User: A proline wedged between two glycines, at the start of a helix, marks this site on a thioredoxin from Iamiaceae. How does the starting minibinder meet it?

Target: MHTPTTAHPSVRVLDEASFDEVVAAPDLPVLVDFWATWCGPCAPMADVLEAFAAAEAGRVVVASVDIDAHPGLARRFEVMSAPTLLLFVDGRPEGRWVGARGPGRLREDLAPHLARG

Starting binder: RLSLADATATIDDVDDAFGTALLILRDRRGNTFYVFLKREGDRWRANIYAYAPSYYEPRTTRAERSGDRFRIEGVEFTLQR

The predicted pose of the binder on its target:
């Protein structure tokens, strides 16, 4: 069980009911972290994502999905490993990144998608 | 508790604009450490996720930064850039 040491209040926890509602919202891109408790790097990645979400508030919504709790969502988006990040713009998948990454790399990966709002 | 004393940074990633960093460290015994660093005022907080083959022990501590160096639990790590 690889639990984080600090809370992540800036990251919205999703279930199957809230997923489509949040992802389809038209105002901001939605970055979704698909994670699992058996995943070693998922806890540090959640810390990276919390800091990103706080710093980029108003330009991106950051959310998370526990893939063991919601295997239907993992199957729907072909998430085969954790962590996997999916970016949705206007309800459509626009980016996919597999594996943990640090905050600088995360900003670089997302910058092209956040520049247009 | 797994110590950082024998660990060396294999990957580092810093976002100076937001005051965050992630270090991936490995020691000679095969243990991996992910260290998330966040600037909080004039100091840094380090969340340390230590992995051994049969053991997982996360902890939070204070860290210090000087230029391209972090000091965490008494051990200094130089950023590669």
């Amino acid at each position: 069980m690889h639990t984080p040491t600090t809370a992540h209040p800036s990251v919205r926890v999703l279930d199957e009911a809230s997923f489509d509602e949040v992802v389809a919202a038209p105002d901001l891109p939605v970055l979704v972290d698909f994670w699992a408790t058996w995943c070693g790097p998922c806890a540090p990645m959640a810390d990276v994502l919390e800091a990103f979400a706080a710093a980029e508030a108003g330009r991106v919504v950051v959310a998370s999905v526990d893939i063991d709790a919601h295997p239907g969502l993992a199957r729907r988006f072909e998430v085969m490993s954790a962590p996997t990040l999916l970016l949705f713009v206007d309800g459509r998948p626009e980016g996919r990144w597999v594996g943990a990454r640090g905050p600088g790399r995360l900003r670089e990966d997302l910058a092209p998608h956040l520049a247009r709002g | 508790r797994l110590s950082l004393a024998d660990a060396t940074a294999t990957i580092d990633d810093v976002d100076d604009a937001f005051g965050t960093a992630l270090l991936i460290l490995r020691d000679r015994r095969g243990n991996t450490f992910y260290v998330f660093l966040k600037r909080e005022g004039d100091r840094w907080r380090a969340n340390i996720y230590a992995y051994a083959p049969s053991y997982y022990e996360p902890r939070t501590t204070r860290a210090e930064r000087s230029g391209d160096r972090f000091r965490i639990e008494g051990v200094e790590f130089t950023l590669q850039r």

Advisor: The binder lays a beta sheet across the target's helices. One side covers that proline, P103, while the rest extends over target residues G40 to A55 and the N-terminal tail. All structures here are computed, as is every verdict on whether a swap strengthens, weakens or maintains binding. Swaps are always in the binder, and each mutant is built on the running best and compared with it.

User: What does F36K/Y51N do?

Advisor: Predicted affinity decreases sharply, and no reliable pose emerges. The binder's F36, on strand 3, lies against the target's D47, V48 and A51. Its Y51, on strand 4, touches the target's H2 and G40 and hydrogen-bonds to the G40 backbone. Lysine puts charge on a largely nonpolar patch and asparagine has less reach, so either could be responsible.

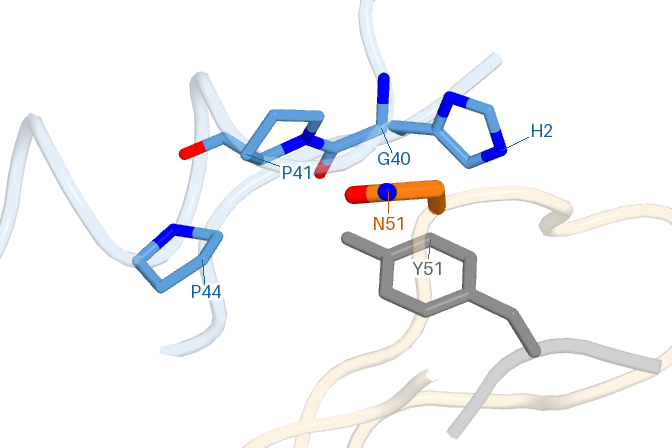
Y51N is overlaid on the earlier pose near target H2, G40, P41 and P44, with the old side chain gray, the new one orange and target residues blue. In every panel, a dashed line is a polar contact in that particular model; the description keeps to bonds found in a majority of the models.

User: And F18Y/F36I?

Advisor: It is expected to hurt badly. In a binder loop, Y18 keeps the phenylalanine's contacts with target A55, E56 and R107 and adds a hydrogen bond to E56. I36, though, touches target P44 and D47 and leaves V48 and A51. Losing that nonpolar coverage is the likelier cause, although the swaps are not separated.

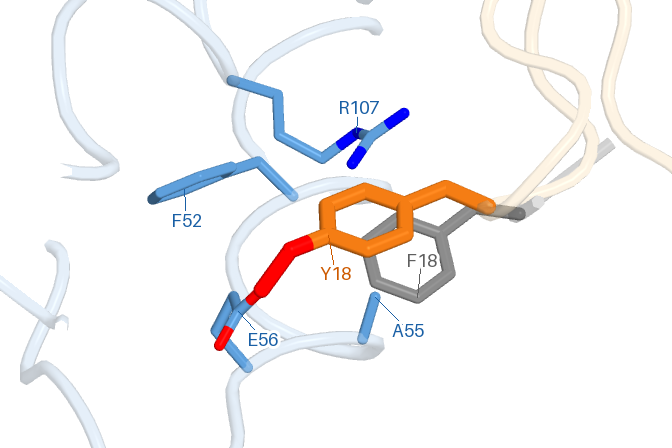
F18Y is shown with target F52, A55, E56 and R107.

User: How about F18N/T20A?

Advisor: This mutant is predicted to be beneficial and becomes the running best. N18 keeps only the contact with target A55, giving up E56 and R107. On strand 2, A20 rests on target P103 as threonine did. A polar residue may suit the charged rim, or alanine may fit the proline ring more neatly, but neither swap can take the credit alone.

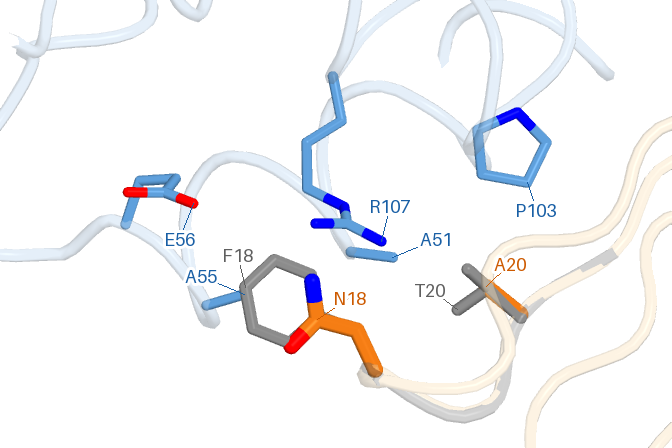
F18N and T20A are shown with target A51, A55, E56, P103 and R107.

User: What happens with A21G/F36H?

Advisor: The calculation strongly disfavors it. Position 21, on strand 2, only grazes target P103 either way. H36 holds target D47 and V48 but loses A51. The binder's D15, K38 and Y49 also stop packing against target R107, A51 and P4, respectively. Histidine is smaller and more polar than phenylalanine, and glycine can loosen a strand, so both may contribute.

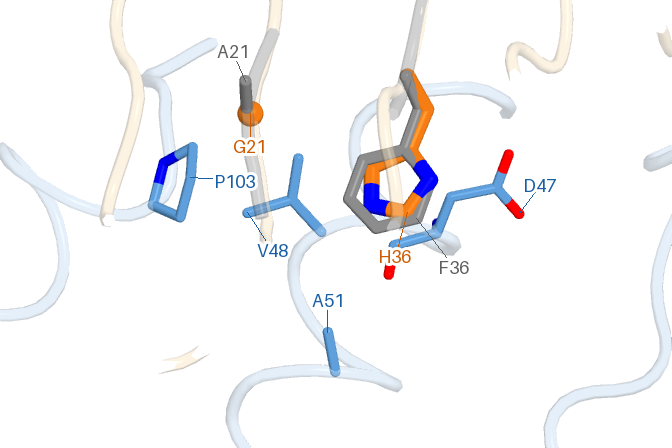
F36H and A21G are shown with target D47, V48, A51 and P103.

User: What about L22W/Y34M?

Advisor: Predicted affinity drops steeply. The binder's L22, on strand 2, touches target G102, whereas tryptophan also reaches P44, V48 and P103. On strand 3, M34 keeps the tyrosine's contacts with target P41 and P44. But the pose shifts: binder D13 leaves target P103, N18 leaves target A55, and N47 loses its hydrogen bond to target T6. The bulky ring may gain its contacts by displacing the sheet, though methionine could share the blame.

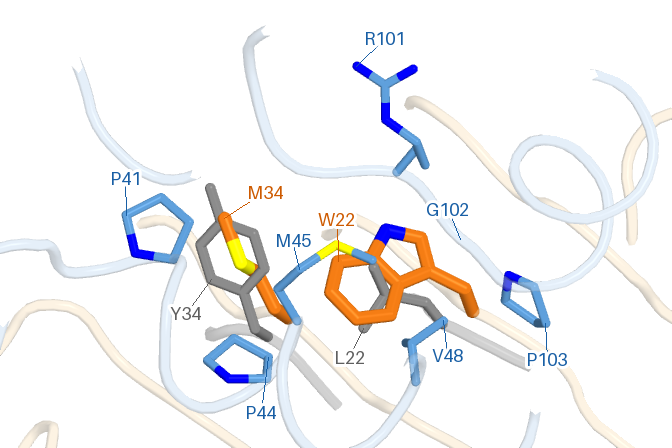
L22W and Y34M are shown with target P41, P44, V48, G102 and P103.

User: How does P58D fare?

Advisor: It is expected to help, and it joins the running best. The proline, on strand 5, rests on target T5, which aspartate hardly reaches. The binder's Y49 also loses its contacts with target P4 and T5, including a hydrogen bond to the T5 backbone. These losses don't explain a gain. Possibly the strand benefits from having the backbone NH that proline lacks.

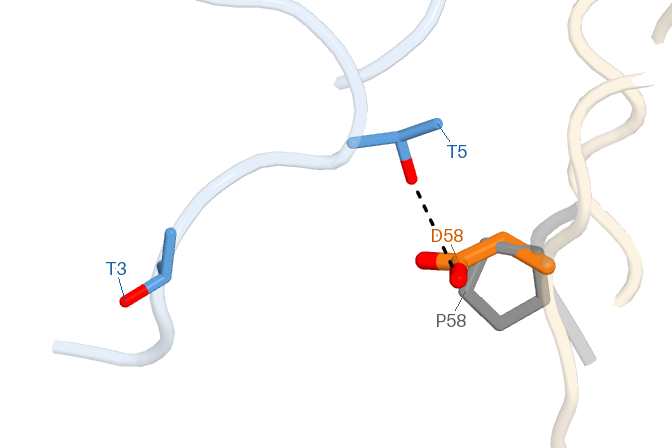
P58D is shown with target T3 and T5.

User: And D15T/F36M?

Advisor: It is predicted to be highly deleterious, with no dependable pose. The binder's D15, on strand 1, sits against target P103 and forms a salt bridge with R107, which neutral threonine cannot do. Methionine stays hydrophobic but trades the flat ring over target D47 and V48 for a flexible chain. Either loss could matter.

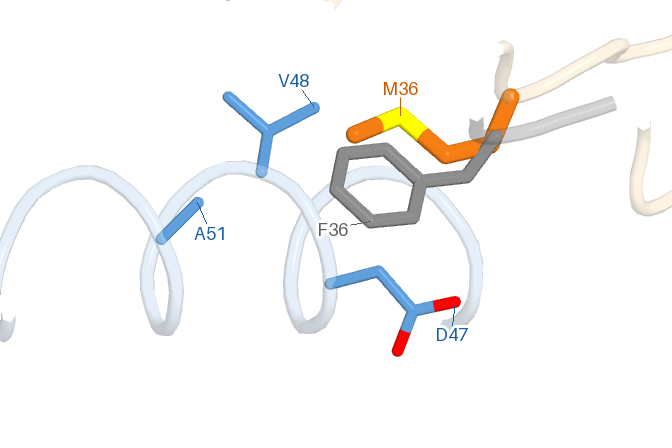
F36M is shown with target D47, V48 and A51.

User: What does A9I/S54R do?

Advisor: The calculation favors it, so both swaps are carried forward. Neither position 9, on strand 1, nor position 54, in a loop, touches the target consistently before or after, so contacts offer no explanation. Isoleucine generally suits strands, and arginine might complement the target's overall negative charge, but these are guesses about swaps made together.

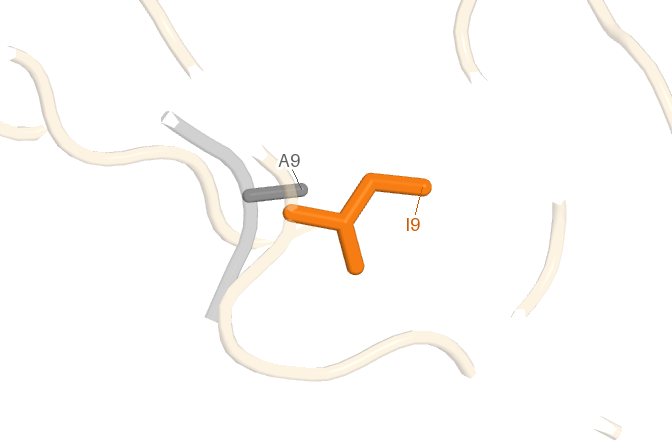
A9I is shown, with no target residue near enough to draw.

User: How about L22A/Y49D?

Advisor: It is expected to hurt severely, and the binder has no convincing placement. Its Y49, on strand 4, covers target A43, P44 and D47 and hydrogen-bonds to D47. Aspartate would remove the ring and bring a negative charge toward that carboxylate. Alanine at 22 may also be too short to reach target G102.

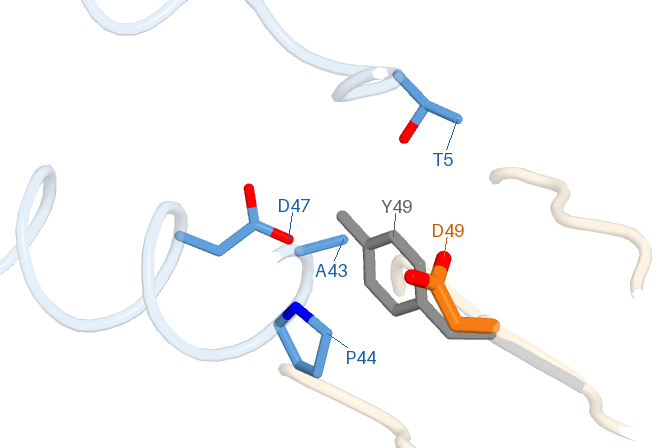
Y49D is overlaid on the earlier pose near target T5, A43, P44 and D47.

User: And F36R/D58L?

Advisor: Predicted affinity falls a long way, and the pose becomes uncertain. Arginine might seem a partner for target D47, but the binder's F36 also covers the nonpolar V48 and A51. D58 only brushes target T5, so it has little direct contact to lose. Suspicion falls on position 36, since every mutant that changes it fares badly, though always alongside another swap.

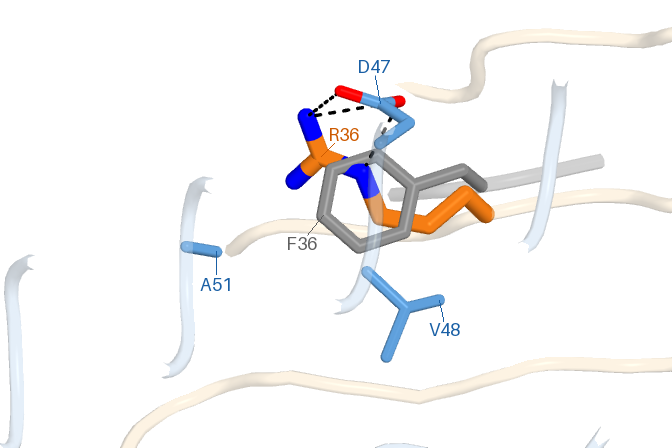
F36R is shown with target D47, V48 and A51.

User: What happens with D13Y/A21I?

Advisor: It is strongly disfavored by the calculation, which finds no trustworthy pose. The binder's D13, on strand 1, nestles against target G102, P103 and G104 and hydrogen-bonds to the backbone of G104 and R105. Aspartate suits the start of a helix, where NH groups lie exposed, and tyrosine probably cannot cap it that way. Isoleucine adds bulk where A21 skims target P103, which may also cost something.

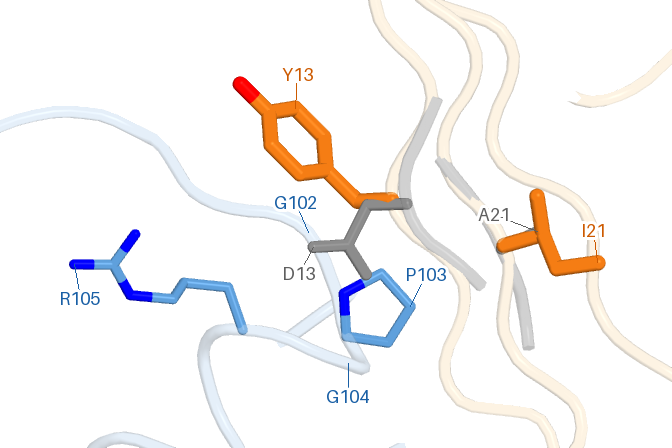
D13Y and A21I are overlaid on the earlier pose near target G102, P103, G104 and R105.

User: What about Y56L?

Advisor: This swap is predicted to be very deleterious. The tyrosine, on strand 5, lies against target H2. Leucine keeps that contact and adds target M1, while the binder's D58 gains packing and a hydrogen bond with H2. The contacts therefore don't account for the drop. An aromatic ring may pair better with histidine or better support the binder's own sheet.

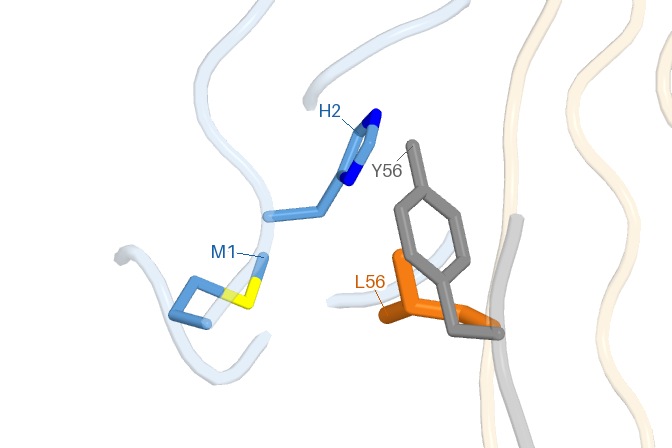
Y56L is shown with target M1 and H2.

User: And L22Q?

Advisor: Predicted affinity decreases greatly, with no settled pose, and here one swap is responsible. The binder's leucine lies over target G102, with nonpolar P44, V48 and P103 nearby. Glutamine is similar in size, but would probably bury a polar amide without good partners. Together with the tryptophan and alanine mutants, this suggests a need for a medium-sized hydrophobic side chain.

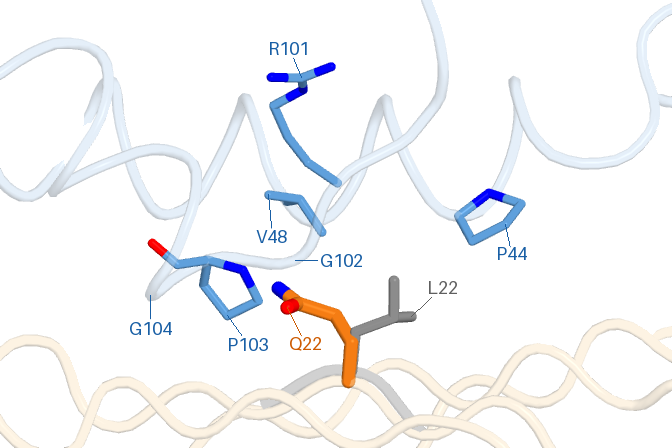
L22Q is overlaid on the earlier pose near target P44, V48, G102 and P103.

User: How does N47V fare?

Advisor: It is expected to hurt a great deal, and no well-defined complex is predicted. The binder's N47, on strand 4, hydrogen-bonds to the target's D47. Valine suits a strand but cannot donate that bond, so it probably leaves the carboxylate facing a greasy surface.

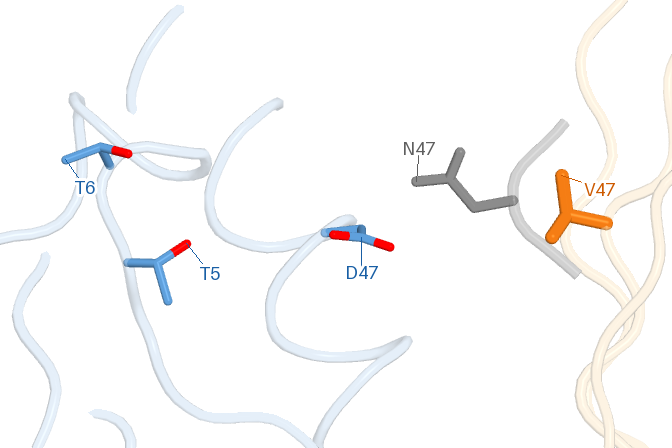
N47V is shown with target T5, T6 and D47.

User: What does S66D do?

Advisor: It is predicted to be neutral, and the running best keeps serine. Neither residue at this strand 5 position makes lasting contact with the target, which may be why the added charge is tolerated.

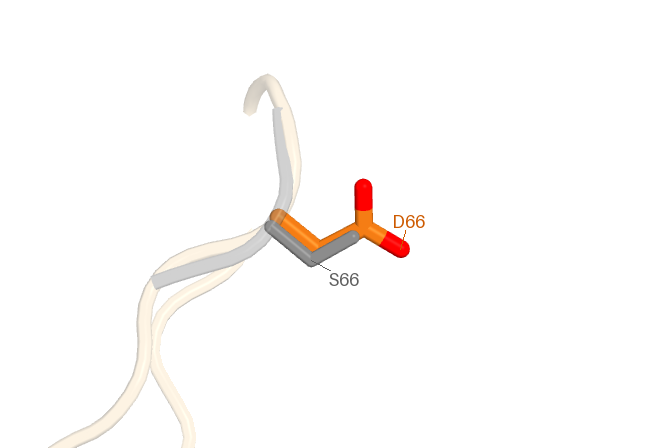
S66D is shown, with no target residue within drawing range.

User: And D13R/Y34R?

Advisor: The calculation disfavors it heavily and cannot place the binder with confidence. Arginine at 13 would replace the acceptor for the target's G104 and R105 backbone with a positive donor, near the target's own arginines. At 34, it removes the ring lying on target P41 and P44. Both look like poor matches, and their effects can't be told apart.

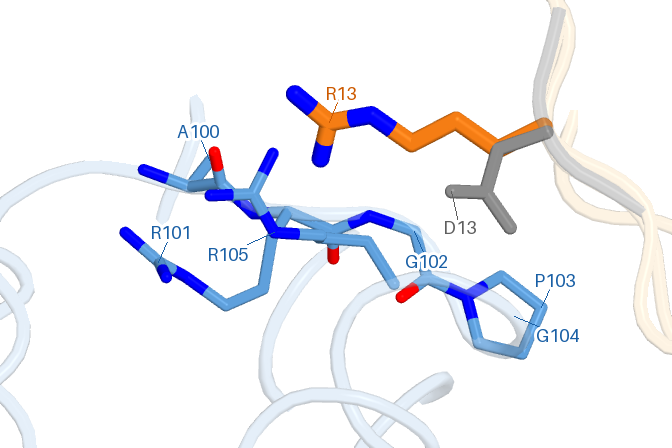
D13R is overlaid on the earlier pose near target R101, G102, P103, G104 and R105.

User: How about Y49M/Y56H?

Advisor: Predicted affinity decreases steeply, again without a reliable pose. Methionine could offer nonpolar surface to target A43 and P44, but lacks the hydroxyl that bonds to target D47. Histidine puts a smaller, more polar ring against target H2. Position 56 is already sensitive to leucine, so the loss can't be assigned to position 49 alone.

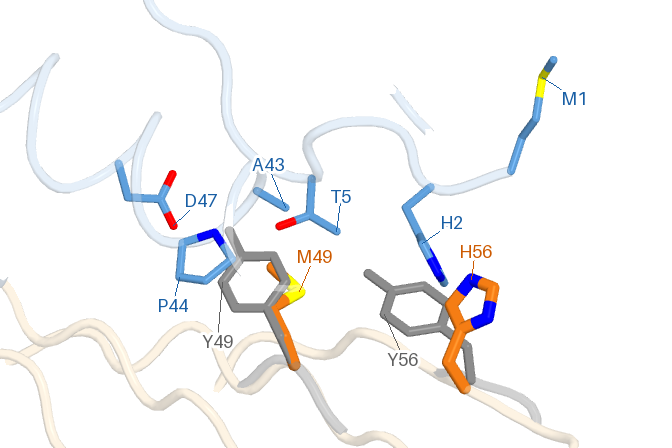
Y49M and Y56H are overlaid on the earlier pose near target H2, A43, P44 and D47.

User: Which design comes out best overall?

Advisor: The one carrying A9I/F18N/T20A/S54R/P58D. It is predicted to bind far better than the start, and its interface is modelled with confidence.

Final binder: RLSLADATITIDDVDDANGAALLILRDRRGNTFYVFLKREGDRWRANIYAYAPRYYEDRTTRAERSGDRFRIEGVEFTLQR

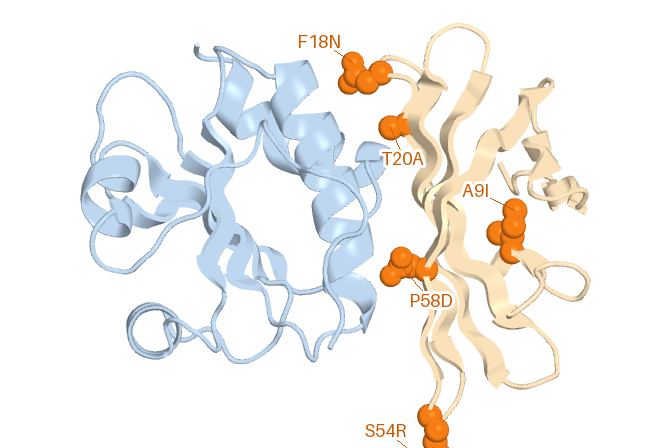
The whole final complex is shown with the target pale blue, the binder pale orange and the side chains that differ from the start as orange spheres.

User: So what does this target want from a binder?

Advisor: At the target's G102 to R107 stretch, the predictions favor binder D13 capping the helix, D15 pairing with R107, a small A20 on P103 and a medium hydrophobe, L22, over G102.

Along the target's G40 to A51 helix, they favor aromatic rings: binder Y34 on the prolines, F36 over V48 and A51, Y49 across A43 and P44, and Y51 bonding to the G40 backbone. The target's D47 is best met by the neutral donors N47 and Y49, and its H2 by binder Y56. Single swaps support L22, N47 and Y56 directly, while the case for the others rests on paired swaps and modelled contacts.

The predictions argue against putting charge in place of the central rings, losing the acids at 13 and 15, making 22 polar or bulky, and making 47 nonpolar. The predicted gains come mostly at the rim or away from the interface, and extra contacts alone are no sign of a better design.